The target is an IrrE N-terminal-like domain-containing protein from Carnobacteriaceae.

Target sequence: MSERITELIEGLYNQYGTLDPFALVEHAGIDLHYVPYLDNPMGQYLKLVGTPTILLSDTLEGSPERFFVLSHELHHALEHEDICSYYTLNSLSRSKMEQEANKFAAAMCLNLYIEEQEKLPETTVDLLNEYGVPLQLSEILL

Starting antibody Fv, numbered sequentially along each chain: VH: QVQLQESGPGLVKPSQTLSLTCSFSGFPSPDSLSNYGWIRQPSGKGLEWLAYILVVVKTFYNPSLKSRLTISKDTSKNQVSLKITSVTAADTAVYFCARGENFIIAYWGQGTLVTVSS VL: DIQMTQSTSSLSASVGDRVTITCRASQRVSNYLAWYQQKPGKAVKLLIYYASNLESGVPSRFSGSGSGTDYTLTISSLQQEDFATYFCQQFLYHPWTFGQGTKLEIK

Co-folded model of the target and the binder:
């Protein structure tokens, strides 16, 4: 895991005492909305009238995937000053930023699992079922 | 070339706080999760986990010593520290720091002897 | 706490022997089991992780096997440098726990 991702997670935990992404967005003053028109991607970070905002697909409501998707968008909120600059990046630079967002989200979810279960996940399916972490990312972590 | 080095007082009086520091260097910048911990071994006895940090921030303490232990990490200094309060002769041991990736503890220091004696 | 039991505390063998060291967990640990080698004055060395995976740089004469609660470390042809103390450890449940150790001595 990169040193930057480690710094972000440590900073969030030291400042807020939690790694729950729903609590973190509330503490950070990031607006969170479920919307019916978001399908691919299932989450999006943007600024509305200068207010940082995360939109989630309403299909995520009540699902384990909401944790992974929100954590992914939270990474963009922490690392992106300008969402327009993000969308103008070339495809290689954008792919690298998405990889970092995925690694951050998977680490956040793994922290939540270990805290809740007091044990390691035994299979990649455990993280998928509890927090929506894609199997491919869990295979890298475990 | 990876290295872990424990640093400690050698001798501590009963009722005082034992402070240990582990410095690590030569580790590559991993794409994996780093784990850190402290193990001790009294003379002629087995190994005992004291505390460990998983997935960046999750700290775990040996339940039999939990109220006396504090583990902390300073990432900017590449250091992990352990404090044990209110020591007794039972805390005399060789203390090891250890580090690993993805829950696999592959790297251990050589250990530092701490003696608790008046 | 999960108790890890190495029933043999000391084992005598000769160079060239096949040696098996056993470890039993008080409950299922799902192959979250590691083996370590300890020699006086040296850093502890990881040999095997996830019950059967050989750590990089460890000689192929070392192997691990087992499942559930019963695990073994095997040295297929003992060498002079293999005389040491061997510990198993489970890392599935908090707290992580070690076996008592098995000292392998020259016969």
């Amino acid at each position: 895991m990169s040193e930057r991702i480690t710094e972000l997670i440590e900073g969030l935990y030291n400042q807020y005492g939690t790694l729950d992404p729903f609590a973190l967005v509330e503490h950070a003053g990031i607006d969170l909305h479920y919307v019916p028109y978001l399908d691919n991607p299932m989450g999006q970070y943007l600024k509305l009238v200068g207010t940082p905002t995360i939109l989630l697909s309403d299909t995520l409501e009540g699902s384990p995937e909401r944790f992974f998707v929100l954590s992914h968008e939270l990474h963009h909120a922490l690392e992106h000053e300008d969402i327009c600059s993000y969308y103008t990046l070339n495809s290689l630079s954008r792919s690298k930023m998405e990889q970092e967002a995925n690694k951050f989200a998977a680490a956040m979810c793994l922290n939540l699992y270990i805290e809740e279960q007091e044990k390691l996940p035994e299979t990649t399916v455990d993280l998928l079922n509890e927090y929506g972490v894609p199997l491919q990312l869990s295979e890298i972590l475990l | 070339q990876v290295q872990l080095q424990e640093s400690g007082p050698g001798l501590v009086k009963p009722s005082q706080t034992l402070s240990l520091t582990c410095s690590f260097s030569g580790f590559p910048s991993p794409d994996s999760l780093s784990n850190y911990g402290w193990i001790r071994q009294p003379s002629g006895k087995g190994l005992e986990w004291l505390a460990y940090i998983l997935v960046v921030v999750k700290t775990f303490y040996n339940p039999s010593l939990k109220s006396r232990l504090t583990i902390s990490k300073d990432t900017s200094k590449n250091q992990v520290s352990l404090k044990i309060t209110s020591v007794t002769a039972a805390d005399t041991a060789v203390y090891f720091c250890a580090r690993g990736e993805n829950f696999i503890i592959a790297y251990w220091g050589q250990g530092t002897l701490v003696t608790v004696s008046s | 706490d999960i108790q890890m039991t190495q029933s043999t505390s000391s084992l005598s063998a000769s160079v060239g022997d096949r040696v098996t060291i056993t470890c039993r967990a008080s409950q299922r640990v799902s192959n979250y089991l590691a083996w370590y080698q300890q020699k006086p004055g040296k850093a502890v060395k990881l040999l095997i992780y996830y019950a059967s995976n050989l750590e990089s740089g460890v000689p192929s004469r070392f192997s691990g096997s087992g499942s559930g609660t019963d695990y073994t470390l095997t040295i297929s042809s003992l060498q002079q440098e293999d005389f040491a103390t061997y510990f198993c450890q489970q890392f599935l449940y908090h707290p992580w726990t070690f076996g008592q150790g098995t000292k392998l001595e020259i016969k």

Every structure and every effect on binding described here is computed rather than measured, reflecting how a prediction rates the interface.

What happens if we change heavy valine 56 to serine and light tyrosine 32 to phenylalanine? The mutant scores far below the starting design, which remains the parent, meaning the best design so far. In the parent, heavy Val56 in CDR-H2 rests against target Thr6, Ile9 and Glu10, while light Tyr32 in CDR-L1 lies on target Leu120 and Glu122 and hydrogen bonds to the backbone of Pro121 and Glu122. The mutant cannot be placed reliably, so its contacts cannot tell us which substitution does the harm.

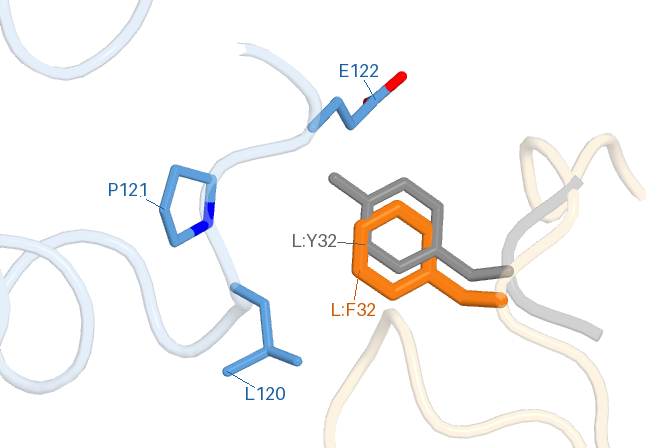
Light tyrosine 32 to phenylalanine beside target Leu120, Pro121 and Glu122, with the old side chain gray, the new one orange and the target residues blue. Each close-up shows one of several predicted models, with close polar atoms joined by dashes; the text counts only contacts that most of the models share.

How does heavy phenylalanine 103 to tyrosine fare? It scores about level with the parent and is not kept. In CDR-H3, the phenylalanine touches target Leu110, Ile114 and Leu120, whereas the tyrosine retains only Leu120. A hydroxyl has little to offer such a greasy patch, though the lost contacts carry no evident cost.

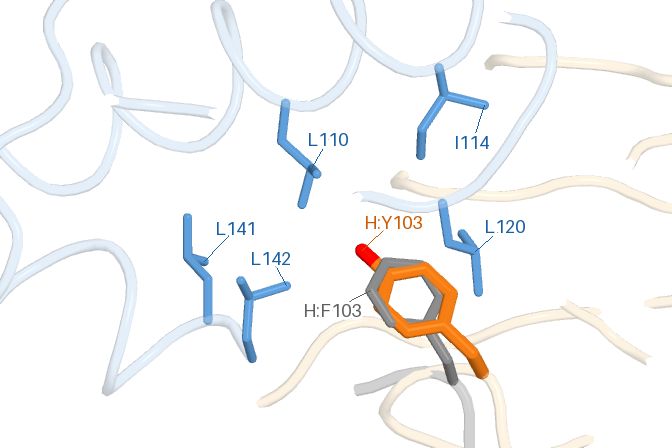
Heavy phenylalanine 103 to tyrosine near target Leu110, Ile114 and Leu120.

What about heavy valine 55 to tryptophan, light serine 30 to glycine and light tyrosine 32 to tryptophan together? This combination scores far below the parent. Heavy Val55 normally nestles against target Leu110 and Asn111, with a backbone hydrogen bond to Asn111, and light Ser30 hydrogen bonds to target Glu122. Glycine removes that hydroxyl, and either tryptophan might crowd its site, but without a trustworthy model of the complex these remain guesses.

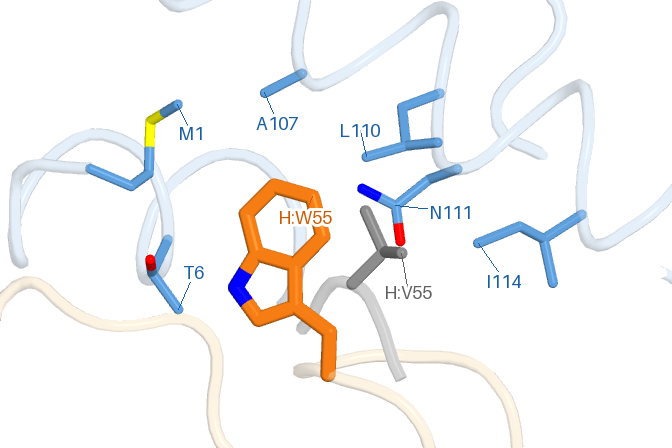
Heavy valine 55 to tryptophan near target Ala107, Leu110, Asn111 and Ile114.

Where do we land with heavy serine 32 to tyrosine, heavy valine 57 to arginine and light phenylalanine 91 to methionine? The mutant scores far below the parent, and its position on the target is uncertain. In the parent, heavy Ser32 makes a backbone hydrogen bond with target Met1, light Phe91 grazes target Leu120, and heavy Val57 sits against Ile9, Glu10 and Tyr13 on a target helix. A long, charged arginine may suit that largely nonpolar spot poorly, though it is not tested alone.

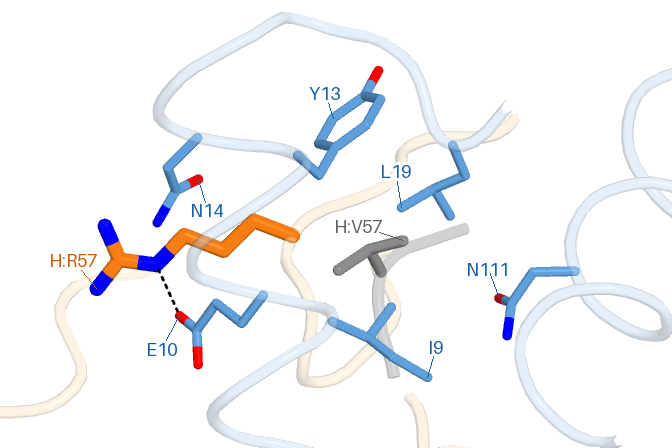
Heavy valine 57 to arginine beside target Ile9, Glu10 and Tyr13.

What comes of heavy aspartate 31 to glutamine with heavy lysine 58 to threonine? The pair scores much like the parent, which stays. Heavy Thr58 trades the lysine's contact with target Glu115 for packing and a hydrogen bond at Asn111, while heavy Gln31 loses a backbone hydrogen bond with target Met1. The antibody also shifts: light His94 gains a hydrogen bond to target Glu118, and heavy Val55 loses its bond to target Asn111 and its contact with Leu110. Gains and losses appear to cancel.

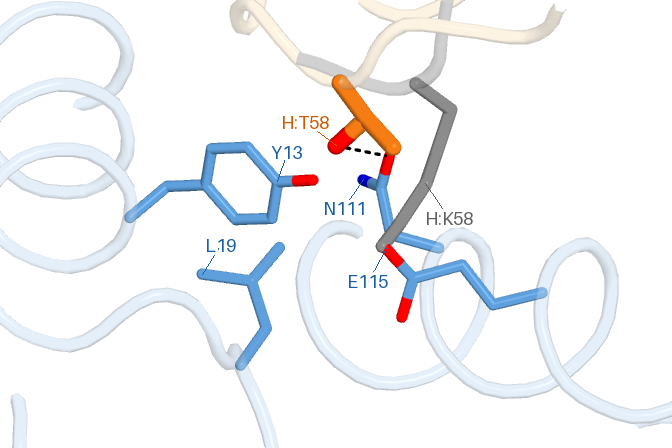
Heavy lysine 58 to threonine near target Asn111 and Glu115.

How does light histidine 94 to phenylalanine compare? It scores above the parent and takes its place. The histidine, in CDR-L3, only brushes target Glu118. Phenylalanine settles against target Ile114, Glu118, Lys119 and Leu120, and its backbone hydrogen bonds to that of Glu118. A nonpolar ring probably suits this junction of helix and loop because even charged residues offer carbon-rich stems to lean on. The gain comes despite heavy Asp31 losing its bond to target Met1 and heavy Phe103 leaving target Ile114.

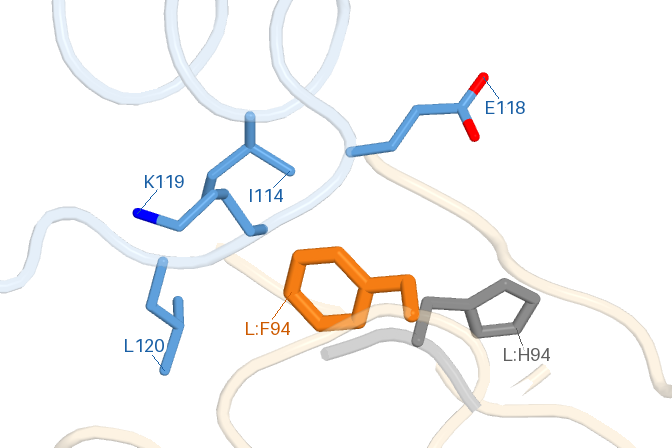
Light histidine 94 to phenylalanine among target Ile114, Glu118, Lys119 and Leu120.

What follows from changing heavy valine 55 to asparagine, heavy lysine 58 to glutamate and light phenylalanine 94 to glutamate? The result scores far below the new parent, with no dependable binding arrangement. Two nonpolar contact residues become polar or charged, and in the parent's geometry the new glutamates would lie near target Glu115 and Glu118. Charge repulsion and lost packing are both plausible, but their shares cannot be separated.

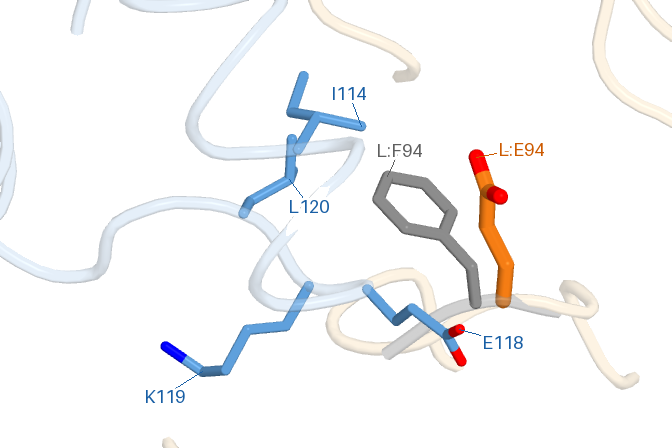
Light phenylalanine 94 to glutamate, laid onto the parent's pose, with target Ile114, Glu118, Lys119 and Leu120.

And if we change heavy aspartate 31 to lysine and light tyrosine 32 to tryptophan? This mutant scores below the parent. Light Trp32 still covers target Leu120 and Glu122, but hydrogen bonds to the backbone of Glu122, where this parent's tyrosine uses Pro121. Heavy Lys31 gains a backbone bond with target Met1, and light Tyr50 one with the backbone of target Leu142, while light Leu92 leaves target Lys119. The contacts do not readily explain the decline, a reminder that extra hydrogen bonds guarantee nothing.

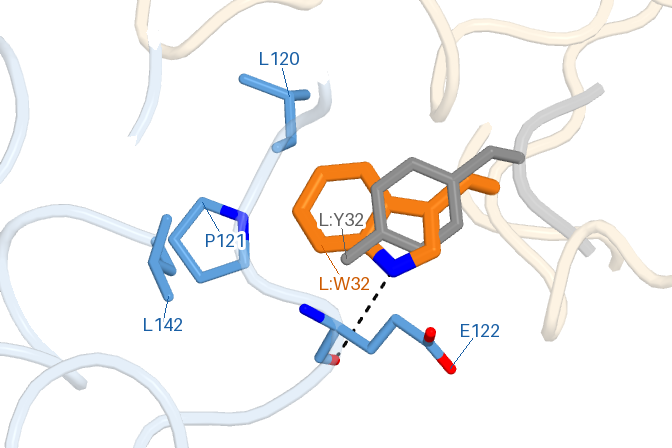
Light tyrosine 32 to tryptophan beside target Leu120, Pro121, Glu122 and Leu142.

What does heavy valine 56 to histidine do? It scores below the parent. Valine's packing against target Thr6, Ile9 and Glu10 gives way to a hydrogen bond with Thr6, and neighboring heavy Val55 loses its backbone bond to target Asn111. This helix face seems to prefer a compact nonpolar side chain, and a larger polar ring may unsettle the adjoining part of CDR-H2.

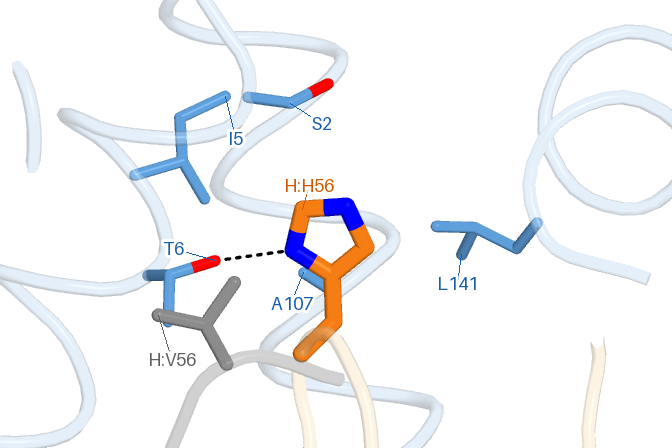
Heavy valine 56 to histidine, with the parent laid onto the mutant's pose, near target Ile5, Thr6 and Ala107.

How do light phenylalanine 91 to methionine and light tyrosine 93 to glutamate work together? They score below the parent. Locally little changes, as light Met91 still skims target Leu120 and light Glu93 still leans on target Lys119. However, light Leu92 loses contact with that lysine and light Phe94 with that leucine. A looser CDR-L3 fit may outweigh the new salt bridge between heavy Asp31 and target Lys103.

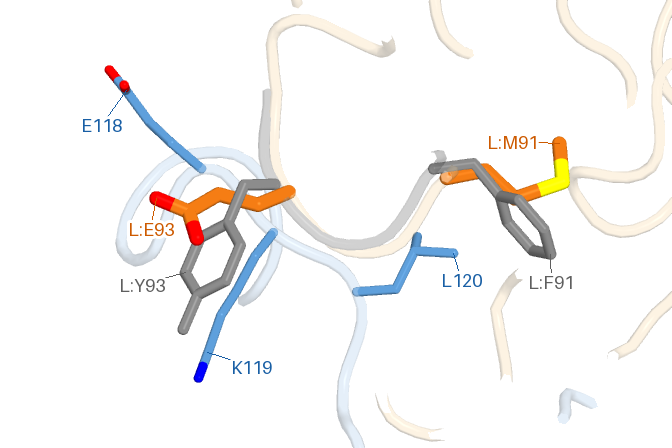
Light tyrosine 93 to glutamate and phenylalanine 91 to methionine beside target Glu118, Lys119 and Leu120.

What is the effect of heavy valine 56 to glutamate with heavy valine 57 to isoleucine? The mutant scores below the parent. Heavy Glu56 retains only target Thr6, and heavy Ile57 leaves target Ile9, Glu10, Tyr13 and Leu19 for Asn111. Heavy Val55 also loses target Leu110 and its backbone bond to Asn111. A negative charge near target Glu10, the extra bulk of isoleucine, or both may push the loop out of place.

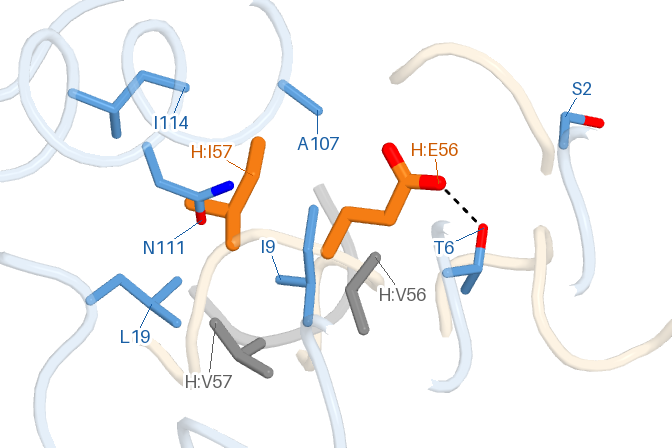
Heavy valine 57 to isoleucine and valine 56 to glutamate near target Thr6, Ile9, Leu19 and Asn111.

What happens with light tyrosine 32 to phenylalanine on its own? It scores on a par with the parent and is not adopted. The ring still lies on target Leu120 and Glu122, while the hydrogen bond to the Pro121 backbone disappears, so the hydroxyl looks dispensable. This points to heavy valine 56 to serine as the likelier problem in the first mutant, although the parent has since changed.

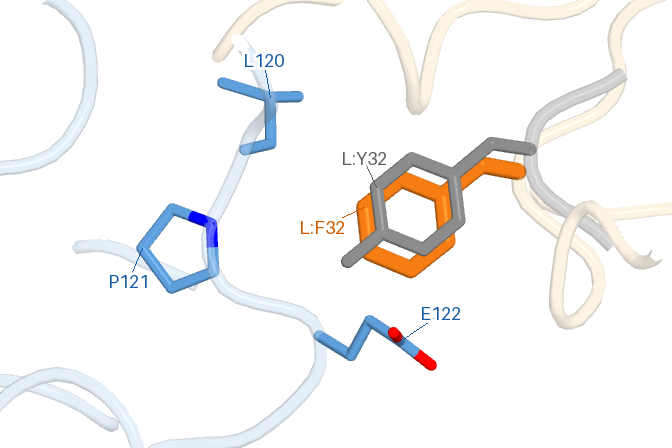
Light tyrosine 32 to phenylalanine with target Leu120, Pro121 and Glu122.

Where does heavy serine 32 to leucine plus heavy lysine 58 to leucine take us? The pair scores above the parent, and both substitutions are carried forward. In CDR-H1, heavy Leu32 meets target Ala107, whereas the serine touches Met1. Heavy Leu58 keeps the lysine's contact with target Glu115 and adds Ile114, which heavy Phe103 also regains. Broader nonpolar coverage of this helix is a likely reason, though neither leucine can be credited alone.

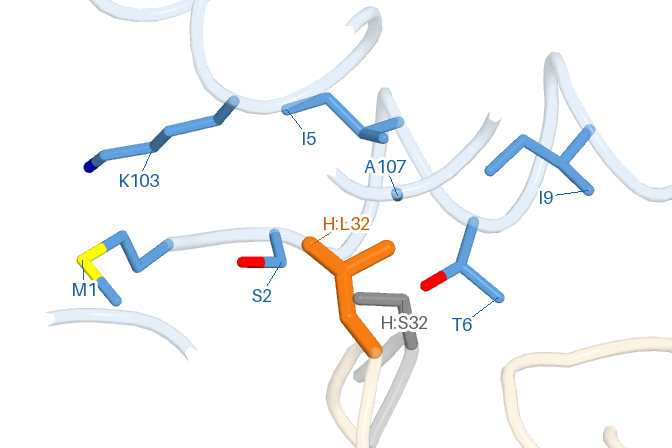
Heavy serine 32 to leucine near target Met1, Ile9 and Ala107.

How does heavy proline 30 to threonine turn out? It scores about the same as the parent, which is retained. The proline, in CDR-H1, has no consistent contact in this parent, and threonine only just reaches target Glu3. The position seems too peripheral for the exchange to matter.

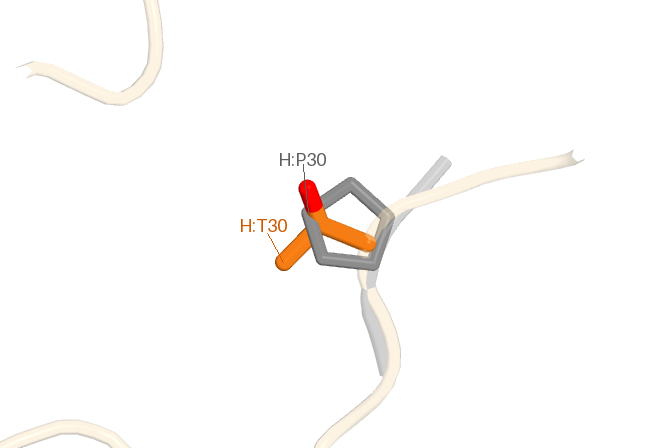
Heavy proline 30 to threonine, with no target residue near enough to draw.

And heavy serine 29 to leucine? This mutant scores level with the parent and is set aside. Both side chains merely graze target Glu3. A larger nonpolar group presumably helps only where it has a matching surface to bury.

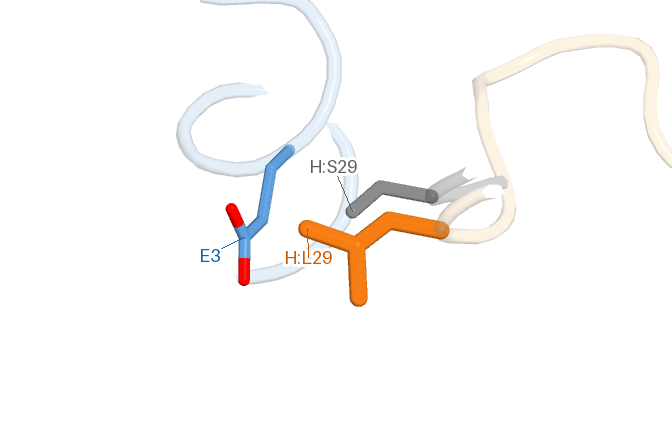
Heavy serine 29 to leucine beside target Glu3.

What results from light arginine 28 to tyrosine with light phenylalanine 94 to valine? The mutant scores far below the parent and yields no convincing complex. In the parent, light Arg28 forms a salt bridge with target Glu122, which uncharged tyrosine cannot replace. Valine is nonpolar but probably too short to span target Ile114, Glu118, Lys119 and Leu120 as light Phe94 does. Either loss, or both, could be responsible.

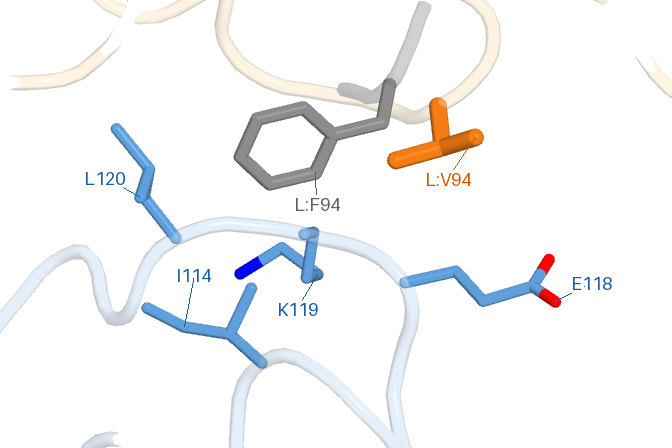
Light phenylalanine 94 to valine among target Ile114, Glu118, Lys119 and Leu120.

What do we get from heavy leucine 32 to phenylalanine, heavy valine 55 to leucine and heavy phenylalanine 60 to glutamine? This mutant scores above the parent and replaces it. Heavy Phe32 keeps target Ala107 and extends to Met1, Ile9, Leu110 and Leu141. Heavy Leu55 preserves the valine's packing and backbone hydrogen bond while adding target Ile114, which heavy Gln60 now scarcely reaches. Heavy Val56 gives up target Ile9. Fuller packing of the nonpolar patch probably outweighs these losses, but the substitutions are only tested together.

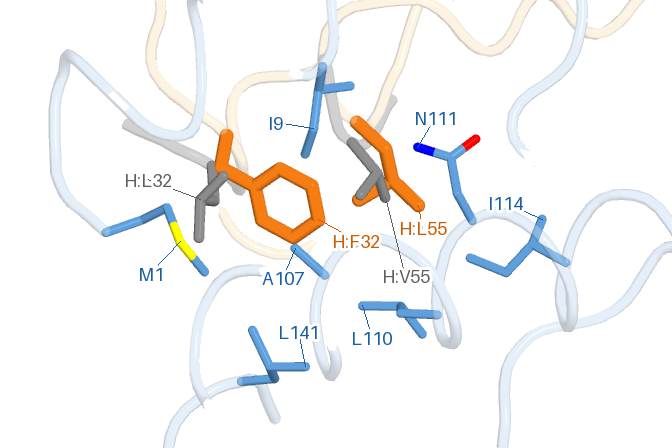
Heavy leucine 32 to phenylalanine and valine 55 to leucine among target Met1, Ile9, Ala107, Leu110, Asn111, Ile114 and Leu141.

That mutant is the best design overall, scoring far above the start with a confidently predicted interface. It differs from the start by heavy Phe32, Leu55, Leu58 and Gln60, and light Phe94.

Final sequence: VH: QVQLQESGPGLVKPSQTLSLTCSFSGFPSPDFLSNYGWIRQPSGKGLEWLAYILLVVLTQYNPSLKSRLTISKDTSKNQVSLKITSVTAADTAVYFCARGENFIIAYWGQGTLVTVSS VL: DIQMTQSTSSLSASVGDRVTITCRASQRVSNYLAWYQQKPGKAVKLLIYYASNLESGVPSRFSGSGSGTDYTLTISSLQQEDFATYFCQQFLYFPWTFGQGTKLEIK

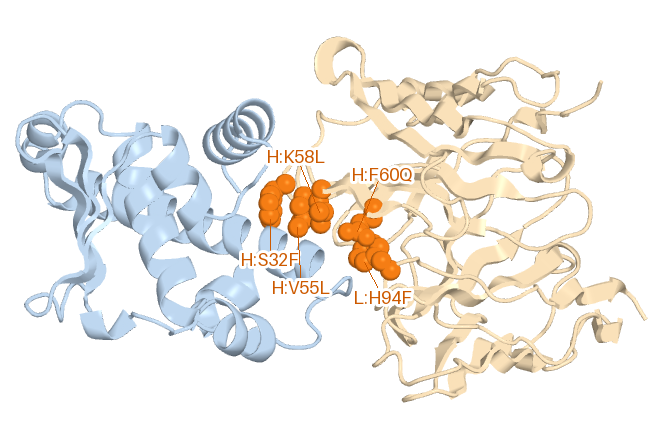
The whole final complex, with the target pale blue, the binder pale orange and the side chains that differ from the start as orange spheres.

The predictions favor a binder that covers the target's helices with nonpolar heavy chain residues of suitable size. That means an aromatic ring at heavy 32, leucines at heavy 55 and 58 around target Ile114, and compact valines at heavy 56 and 57 against the helix bearing target Thr6, Ile9, Glu10 and Tyr13. Heavy Phe103 spans target Ile114 and Leu120, though tyrosine is tolerated there.

Along the target loop from Glu118 to Glu122, they favor phenylalanine at light 94, the only improvement traced to a single substitution, and tyrosine or phenylalanine at light 32. Light Leu92 and Phe94 hold this loop through backbone hydrogen bonds as well as packing. Charge complements the nonpolar center, with light Arg28 pairing with target Glu122 and heavy framework Lys73 with target Glu10.

The predictions disfavor polar or charged residues at heavy 56. Judging only from combined substitutions, it also seems wise to avoid tryptophan or asparagine at heavy 55, arginine at heavy 57, a small side chain at light 94, and glutamates facing the target's own. Substitutions at heavy 29 and 30 change little, so predicted binding is more likely to improve by filling nonpolar surfaces that the antibody already reaches.